# Mutations in a minibinder against RNA polymerase subunit omega

A lone tyrosine, the only aromatic residue of the site, stood at one end of a largely aliphatic surface bordered by charged side chains. The target was the omega subunit of bacterial DNA-directed RNA polymerase, and the binder was an 87-residue miniprotein. All structures and binding outcomes described here were computed, not measured.

Target sequence: MVCLDEVTPVIKPTLEELLDQVENKYALVIATAKRARQVKDGSLPMVDIDSANPVTVALEEIATGKIRVEE

Starting binder sequence: SSKKRLAEAVARGPISFALNVPGISSDMLIKLFDVAEKLLERAPFKDANIVENIFDKYYKKVKSDKDRDKVVQELIDEFENTFGLNN

Computed backbone of the complex, before any changes:
Amino acid sequence: MVCLDEVTPVIKPTLEELLDQVENKYALVIATAKRARQVKDGSLPMVDIDSANPVTVALEEIATGKIRVEE
Amino acid sequence: SSKKRLAEAVARGPISFALNVPGISSDMLIKLFDVAEKLLERAPFKDANIVENIFDKYYKKVKSDKDRDKVVQELIDEFENTFGLNN
């Protein structure tokens, strides 16, 4: 039994994985910037990663589907 | 298309700095993404290659320089000067 939850223990997304996941690159940039500012302003990360950098948090949230990028 | 090429360059550039370059402060990365938003809004689609080349130039520099925030600030300054983004 292989379930989708076990597919990858992804700690940090790759550039290519992010670019492949999000067709609308305009939306990707805007969503990353918006979410990074929210995290910088005190919003709690929705992912458990080692980085305190809000931009890295935002990118991981997008990569893992915690944040929806509106097309 | 030129629109797709510009969008790809403006996404790929800042994300590669954020993911692959340690030691850039959070404030500088946020500034870089702010410039990326301005490029999406204001840069002519025909200039996608110019945007790509500027990102490539500073990506190479940032990997060899100790003061990465300085390099990212220089990158931001070059985009602002090249495309008239000063505000």

The binder's first helix lay against target Leu15, Leu19 and Leu59, while its second ran from target Asn53 and Val55 past Arg37 to Tyr26. Each mutant was built on and compared with the reference, meaning the best design at that point.

## D27Y, D34R, A36G and F45V

On binder helix 2, Asp27 and Asp34 formed salt bridges with target Lys40 and Arg37, and Ala36 grazed target Val29. Binder Phe45, in a loop, grazed target Tyr26. The predicted effect of mutating all four was severely detrimental, and no reliable binding pose emerged. Repulsion between binder Arg34 and target Arg37 was a plausible cause, although D34R was not tested alone.

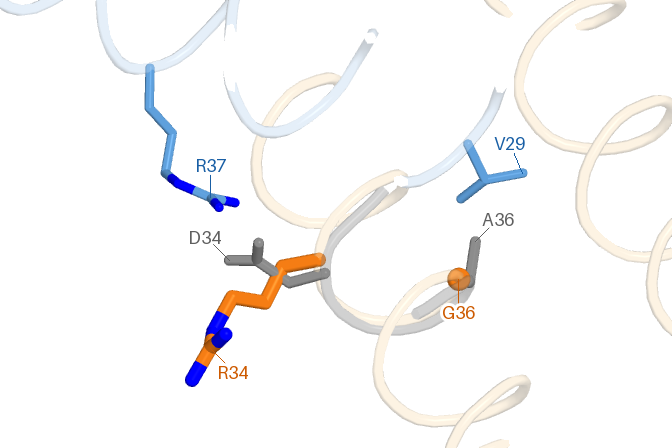
D34R and A36G beside target Val29 and Arg37, with old side chains in gray, new ones in orange and target residues in blue. Dashes in these pictures mark polar contacts in a single prediction; a bond that most other predictions lack is treated as absent in the text.

## L6G, L29M, A36V and L40M

Binder Leu29 rested on target Val55, and binder Leu40 on target Tyr26 and Val29, whereas Leu6 and Ala36 made only marginal contact. Together, the mutations were predicted to destabilize the complex. Both methionines kept the leucines' partners, but binder positions 3 and 6 lost target Tyr26. New contacts elsewhere, including a backbone hydrogen bond to target Asn53, did not compensate. Glycine may have loosened helix 1.

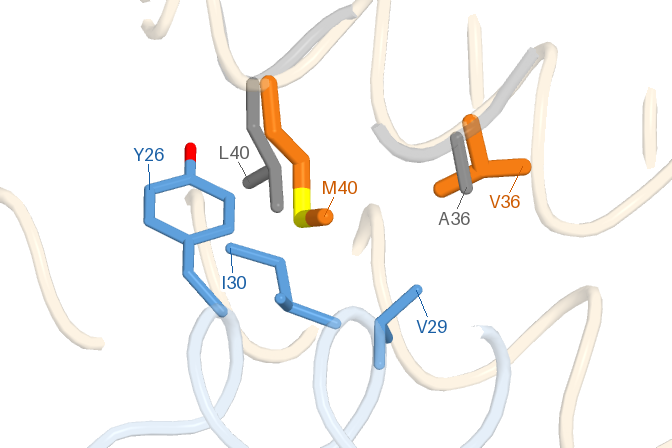
L40M and A36V near target Tyr26, Val29 and Ile30.

## I15L

Ile15, on binder helix 1, nestled among target Leu15, Leu28 and Leu59. In this binder, I15L reduced predicted binding. The leucine exchanged target Leu28 for target Leu19, and binder Leu19 lost its contact with target Thr14. Moving the side-chain branch probably worsened the fit in this background.

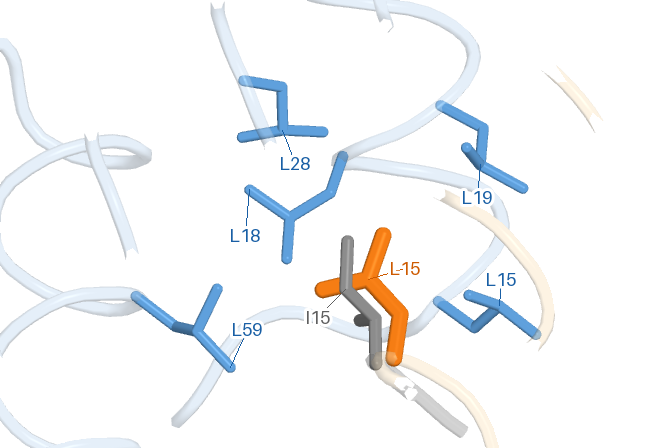
I15L among target Leu15, Leu18, Leu19, Leu28 and Leu59.

## R12N

Arg12, on binder helix 1, formed a salt bridge with target Glu16 and lay along target Leu15 and Leu19. In the model, R12N appeared to leave the binder worse at binding. Asparagine lost these interactions and only brushed target Asp20 and Lys25. The position likely benefited from both the charge and the long aliphatic stem of arginine.

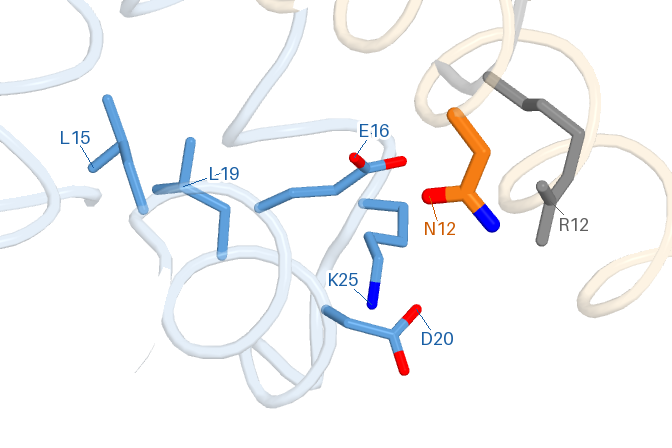
R12N with target Leu15, Glu16, Leu19, Asp20 and Lys25.

## P14A

Pro14 lay within binder helix 1 and had no persistent contact with the target. The P14A mutant was expected to bind more strongly than the reference, and replaced it.

Ala14 had no persistent contact either, but the surrounding interface shifted. Binder Ala7 gained target Lys25, and binder Glu37 and Leu40 gained target Ile30. Meanwhile, binder Ala11 and Arg12 eased off target Lys25 and Leu15, respectively. Proline cannot donate a helical hydrogen bond, so alanine may have regularized the helix and improved how the binder sat.

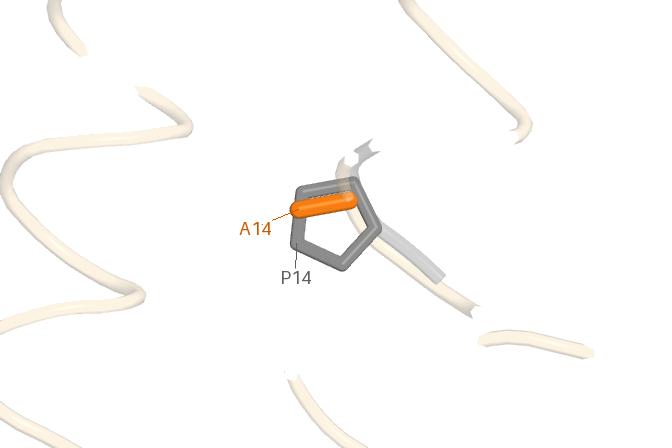
P14A, with no target residue near enough to be drawn.

## I30V

Ile30, on binder helix 2, leaned on target Lys40 and Pro54. The I30V mutant brought no predicted gain or loss, and was not retained. Valine kept both partners, suggesting that the extra carbon of isoleucine contributed little.

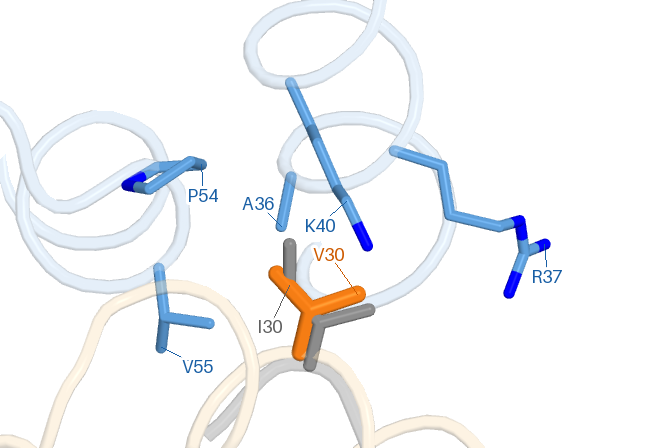
I30V facing target Ala36, Arg37, Lys40, Pro54 and Val55.

## L29D

Leu29, on binder helix 2, contacted target Val55. The computed effect of L29D on binding was neutral, and the reference stood. Aspartate preserved that contact and added a hydrogen bond to target Asn53. The bond may only have offset the cost of partly shielding a charge from water.

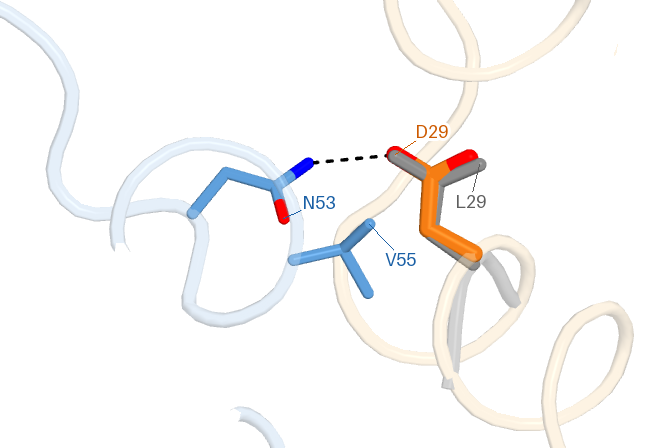
L29D beside target Asn53 and Val55.

## I15L, L29D, K31L and F45E

Binder Ile15 touched target Leu15, Leu28 and Leu59, and binder Leu29 touched target Val55. Neither Lys31 in helix 2 nor Phe45 in the loop engaged the target consistently. The combination was predicted to stabilize the complex, and all four mutations joined P14A in the reference.

Binder Leu15 held target Leu15 and Leu59 but lost Leu28, while binder Asp29 again hydrogen-bonded to target Asn53. These contacts did not explain the gain: L29D alone had been neutral, and I15L unfavorable before P14A. The mutations away from the interface, or a different fit of leucine next to Ala14, may have contributed.

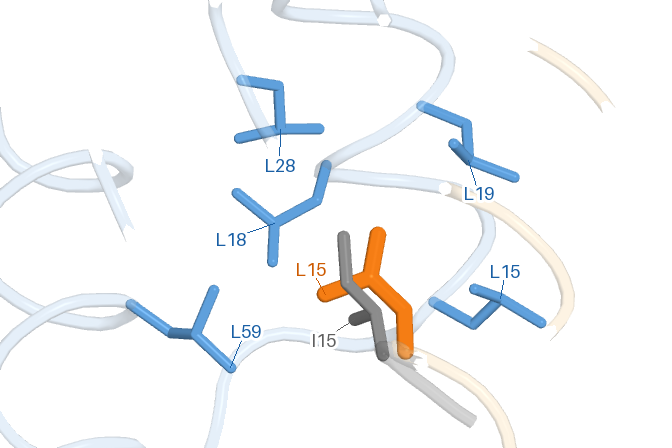
I15L against target Leu15, Leu18, Leu19, Leu28 and Leu59.

## E8A, A11P, L19A and F33R

Binder Glu8 lay against target Lys25, which binder Ala11 also skimmed. Binder Leu19 covered target Leu15 and Leu59, and binder Phe33 covered target Thr32, Ala33 and Val55. In this binder, the mutations sharply reduced predicted binding, leaving no dependable pose. A proline within a helix, a truncated leucine and a charge on a largely nonpolar patch were all possible causes.

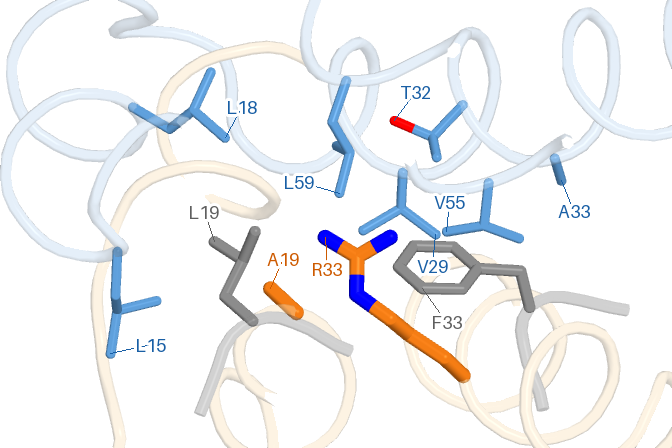
L19A and F33R overlaid on the reference pose, near target Leu15, Thr32, Ala33, Val55 and Leu59.

## L15M, L19Q, F33Y and A36V

Binder Leu15 and Leu19 shared target Leu15 and Leu59. Binder Phe33 sat on target Thr32, Ala33 and Val55, and binder Ala36 just reached target Val29. In the model, this set appeared to leave the binder far worse at binding, and its placement was uncertain. The glutamine amide and tyrosine hydroxyl may have put unpaired polar groups in the hydrophobic center.

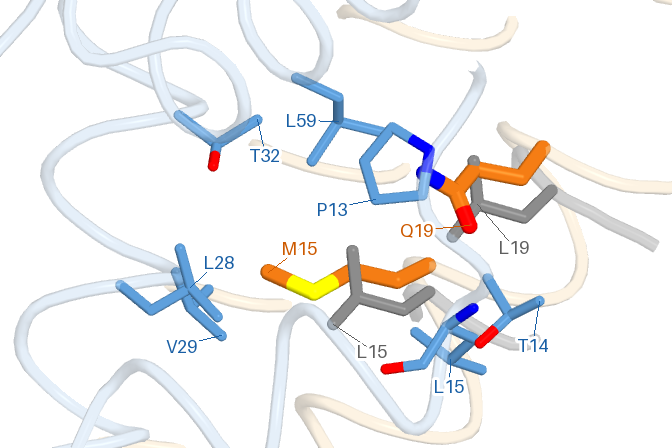
L15M and L19Q near target Pro13, Thr14, Leu15, Leu28 and Leu59.

## L15I, I30F, F33W and A36S

Binder Ile30 contacted target Lys40 and Pro54, one turn from binder Phe33 on the patch around target Thr32. Binder Leu15 touched target Leu15 and Leu59, and binder Ala36 grazed target Val29. The mutant was expected to bind more weakly than the reference.

Binder Ile15 regained target Leu28, binder Phe30 added target Ala36 and Arg37, and Trp33 kept the existing partners. However, binder Leu19 lost target Leu15 while gaining Thr14, and binder Ser26 lost target Asn53. The larger rings may have displaced neighboring contacts.

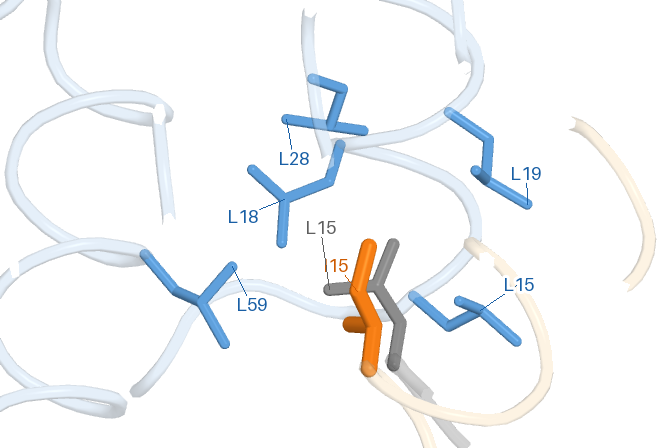
L15I among target Leu15, Leu18, Leu19, Leu28 and Leu59.

## L15F, S16I, D29S and E37D

Binder Leu15 rested on target Leu15 and Leu59, with Ser16 at the fringe. Binder Asp29 hydrogen-bonded to target Asn53, and binder Glu37 paired with target Arg37. The mutant was dropped, with far worse predicted binding and no trustworthy pose. Phenylalanine may have crowded the leucine cluster, and the shorter Asp37 may have strained the salt bridge.

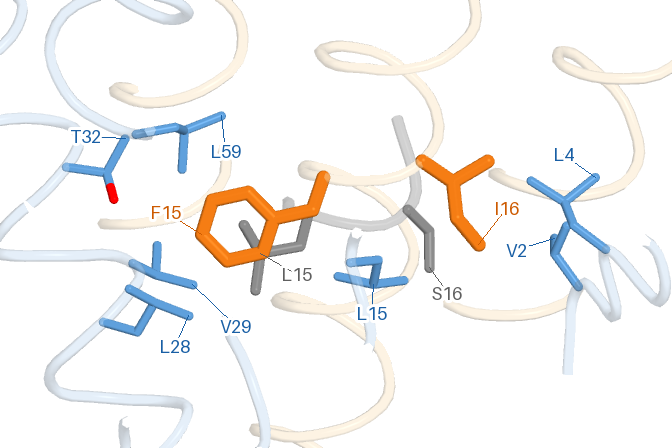
L15F and S16I near target Leu15, Leu28, Val29, Thr32 and Leu59.

## V10L, A36F, L40M and E41I

Binder Val10, Leu40 and, marginally, Ala36 converged on target Val29. Leu40 also touched target Ile30 and Tyr26, the latter brushed by binder Glu41. The predicted effect of these mutations was strongly detrimental, and the complex could not be modelled with confidence. Leu10 and Phe36 probably overfilled the space around target Val29.

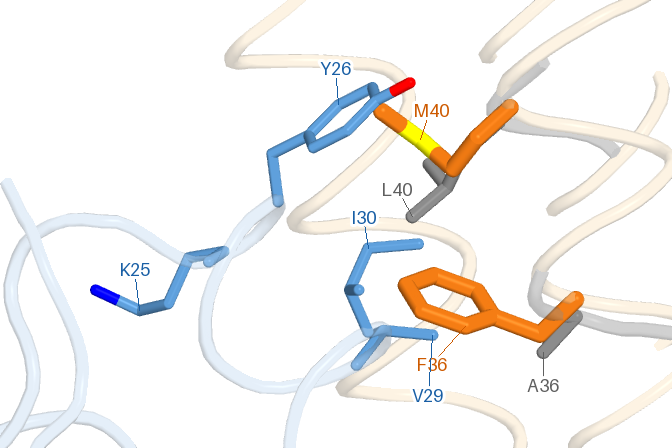
L40M and A36F overlaid on the reference pose, with target Lys25, Tyr26, Val29 and Ile30.

## D27G

Binder Asp27, initially salt-bridged to target Lys40, only grazed it in the reference. D27G left the predicted stability of the complex essentially unchanged and was not carried forward. Glycine made no lasting contact, suggesting that this peripheral interaction was dispensable.

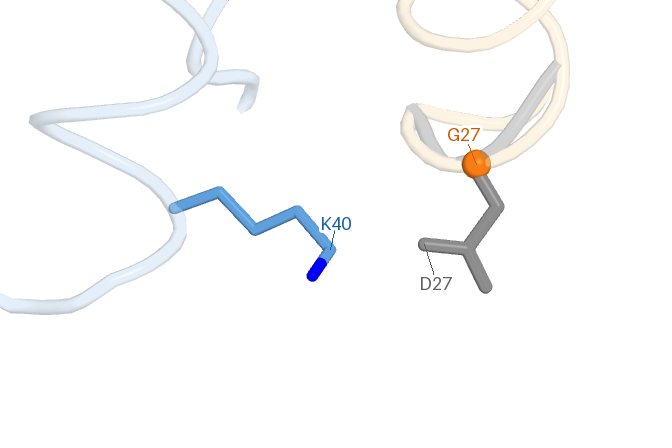
D27G opposite target Lys40.

## E8Y, L15I, A18E and L40N

Binder Glu8 contacted target Lys25, binder Leu15 met target Leu15 and Leu59, and binder Ala18 skimmed target Val55 and Leu59. Binder Leu40 spanned target Tyr26, Val29 and Ile30. In this binder, the mutations greatly reduced computed binding.

Tyr8, Ile15 and Glu18 all added contacts, including hydrogen bonds from the glutamate to target Thr56. Yet binder Asn40 kept only target Tyr26, binder Val10 lost target Val29, and binder Ser26 lost target Asn53. Uncovering Val29, or partly burying the new glutamate, may have outweighed the additions.

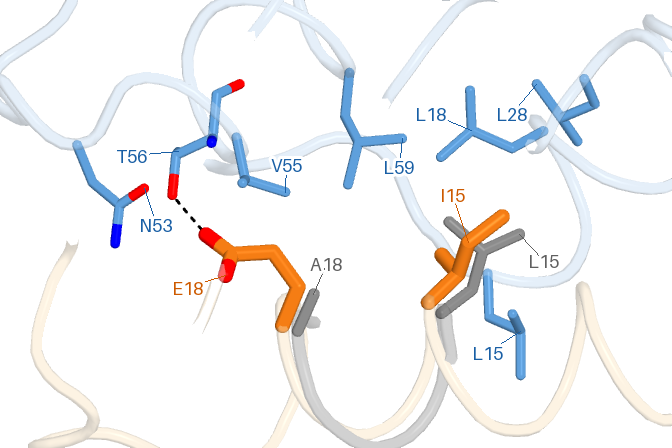
L15I and A18E near target Leu15, Leu28, Val55, Thr56 and Leu59.

## A11D

Ala11, on binder helix 1, lightly touched target Leu19, Lys25 and Val29. In the model, A11D appeared to leave the binder far worse at binding, with no well-defined pose. Despite its light contacts, alanine probably occupied a tight, mostly nonpolar space that could not accept a carboxylate.

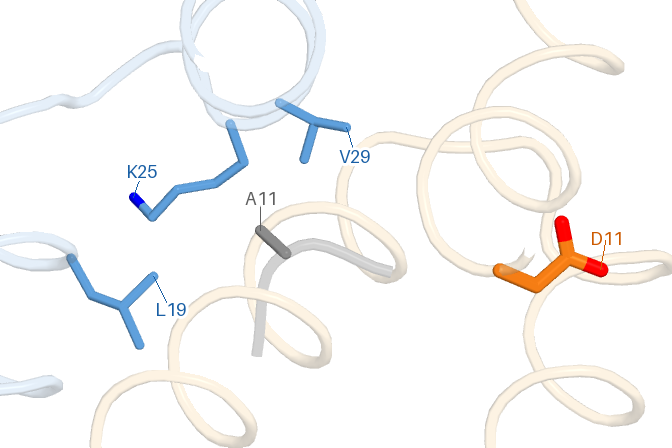
A11D overlaid on the reference pose, with target Leu19, Lys25 and Val29.

## The final design and the target's preferences

The best design carried P14A, I15L, L29D, K31L and F45E. It was predicted to bind far better than the starting binder, with a confidently modelled interface.

Final binder sequence: SSKKRLAEAVARGALSFALNVPGISSDMDILLFDVAEKLLERAPEKDANIVENIFDKYYKKVKSDKDRDKVVQELIDEFENTFGLNN

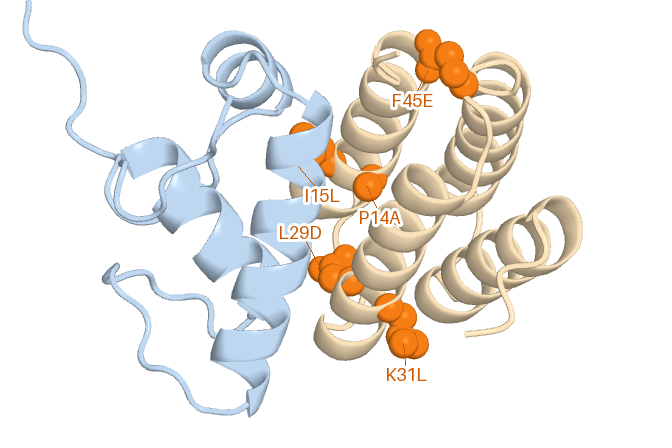
The final complex, with the target in pale blue, the binder in pale orange and side chains that differ from the start as orange spheres.

The predictions favored a closely fitted hydrophobic center. It comprised branched aliphatic residues at binder positions 15 and 19 against target Leu15 and Leu59, binder Phe33 against target Thr32, Ala33 and Val55, and binder Val10 and Leu40 around target Val29. At the rim, the best design paired binder Arg12 with target Glu16, and binder Asp34 and Glu37 with target Arg37. Of these positions, only 12 and 15 were mutated singly, so the other preferences were less certain.

The models also favored alanine over proline at binder position 14, and tolerated Gly27, Asp29 and Val30. They disfavored aspartate at position 11 and asparagine at position 12, along with combinations that put polar or oversized side chains in the center or a positive charge opposite target Arg37.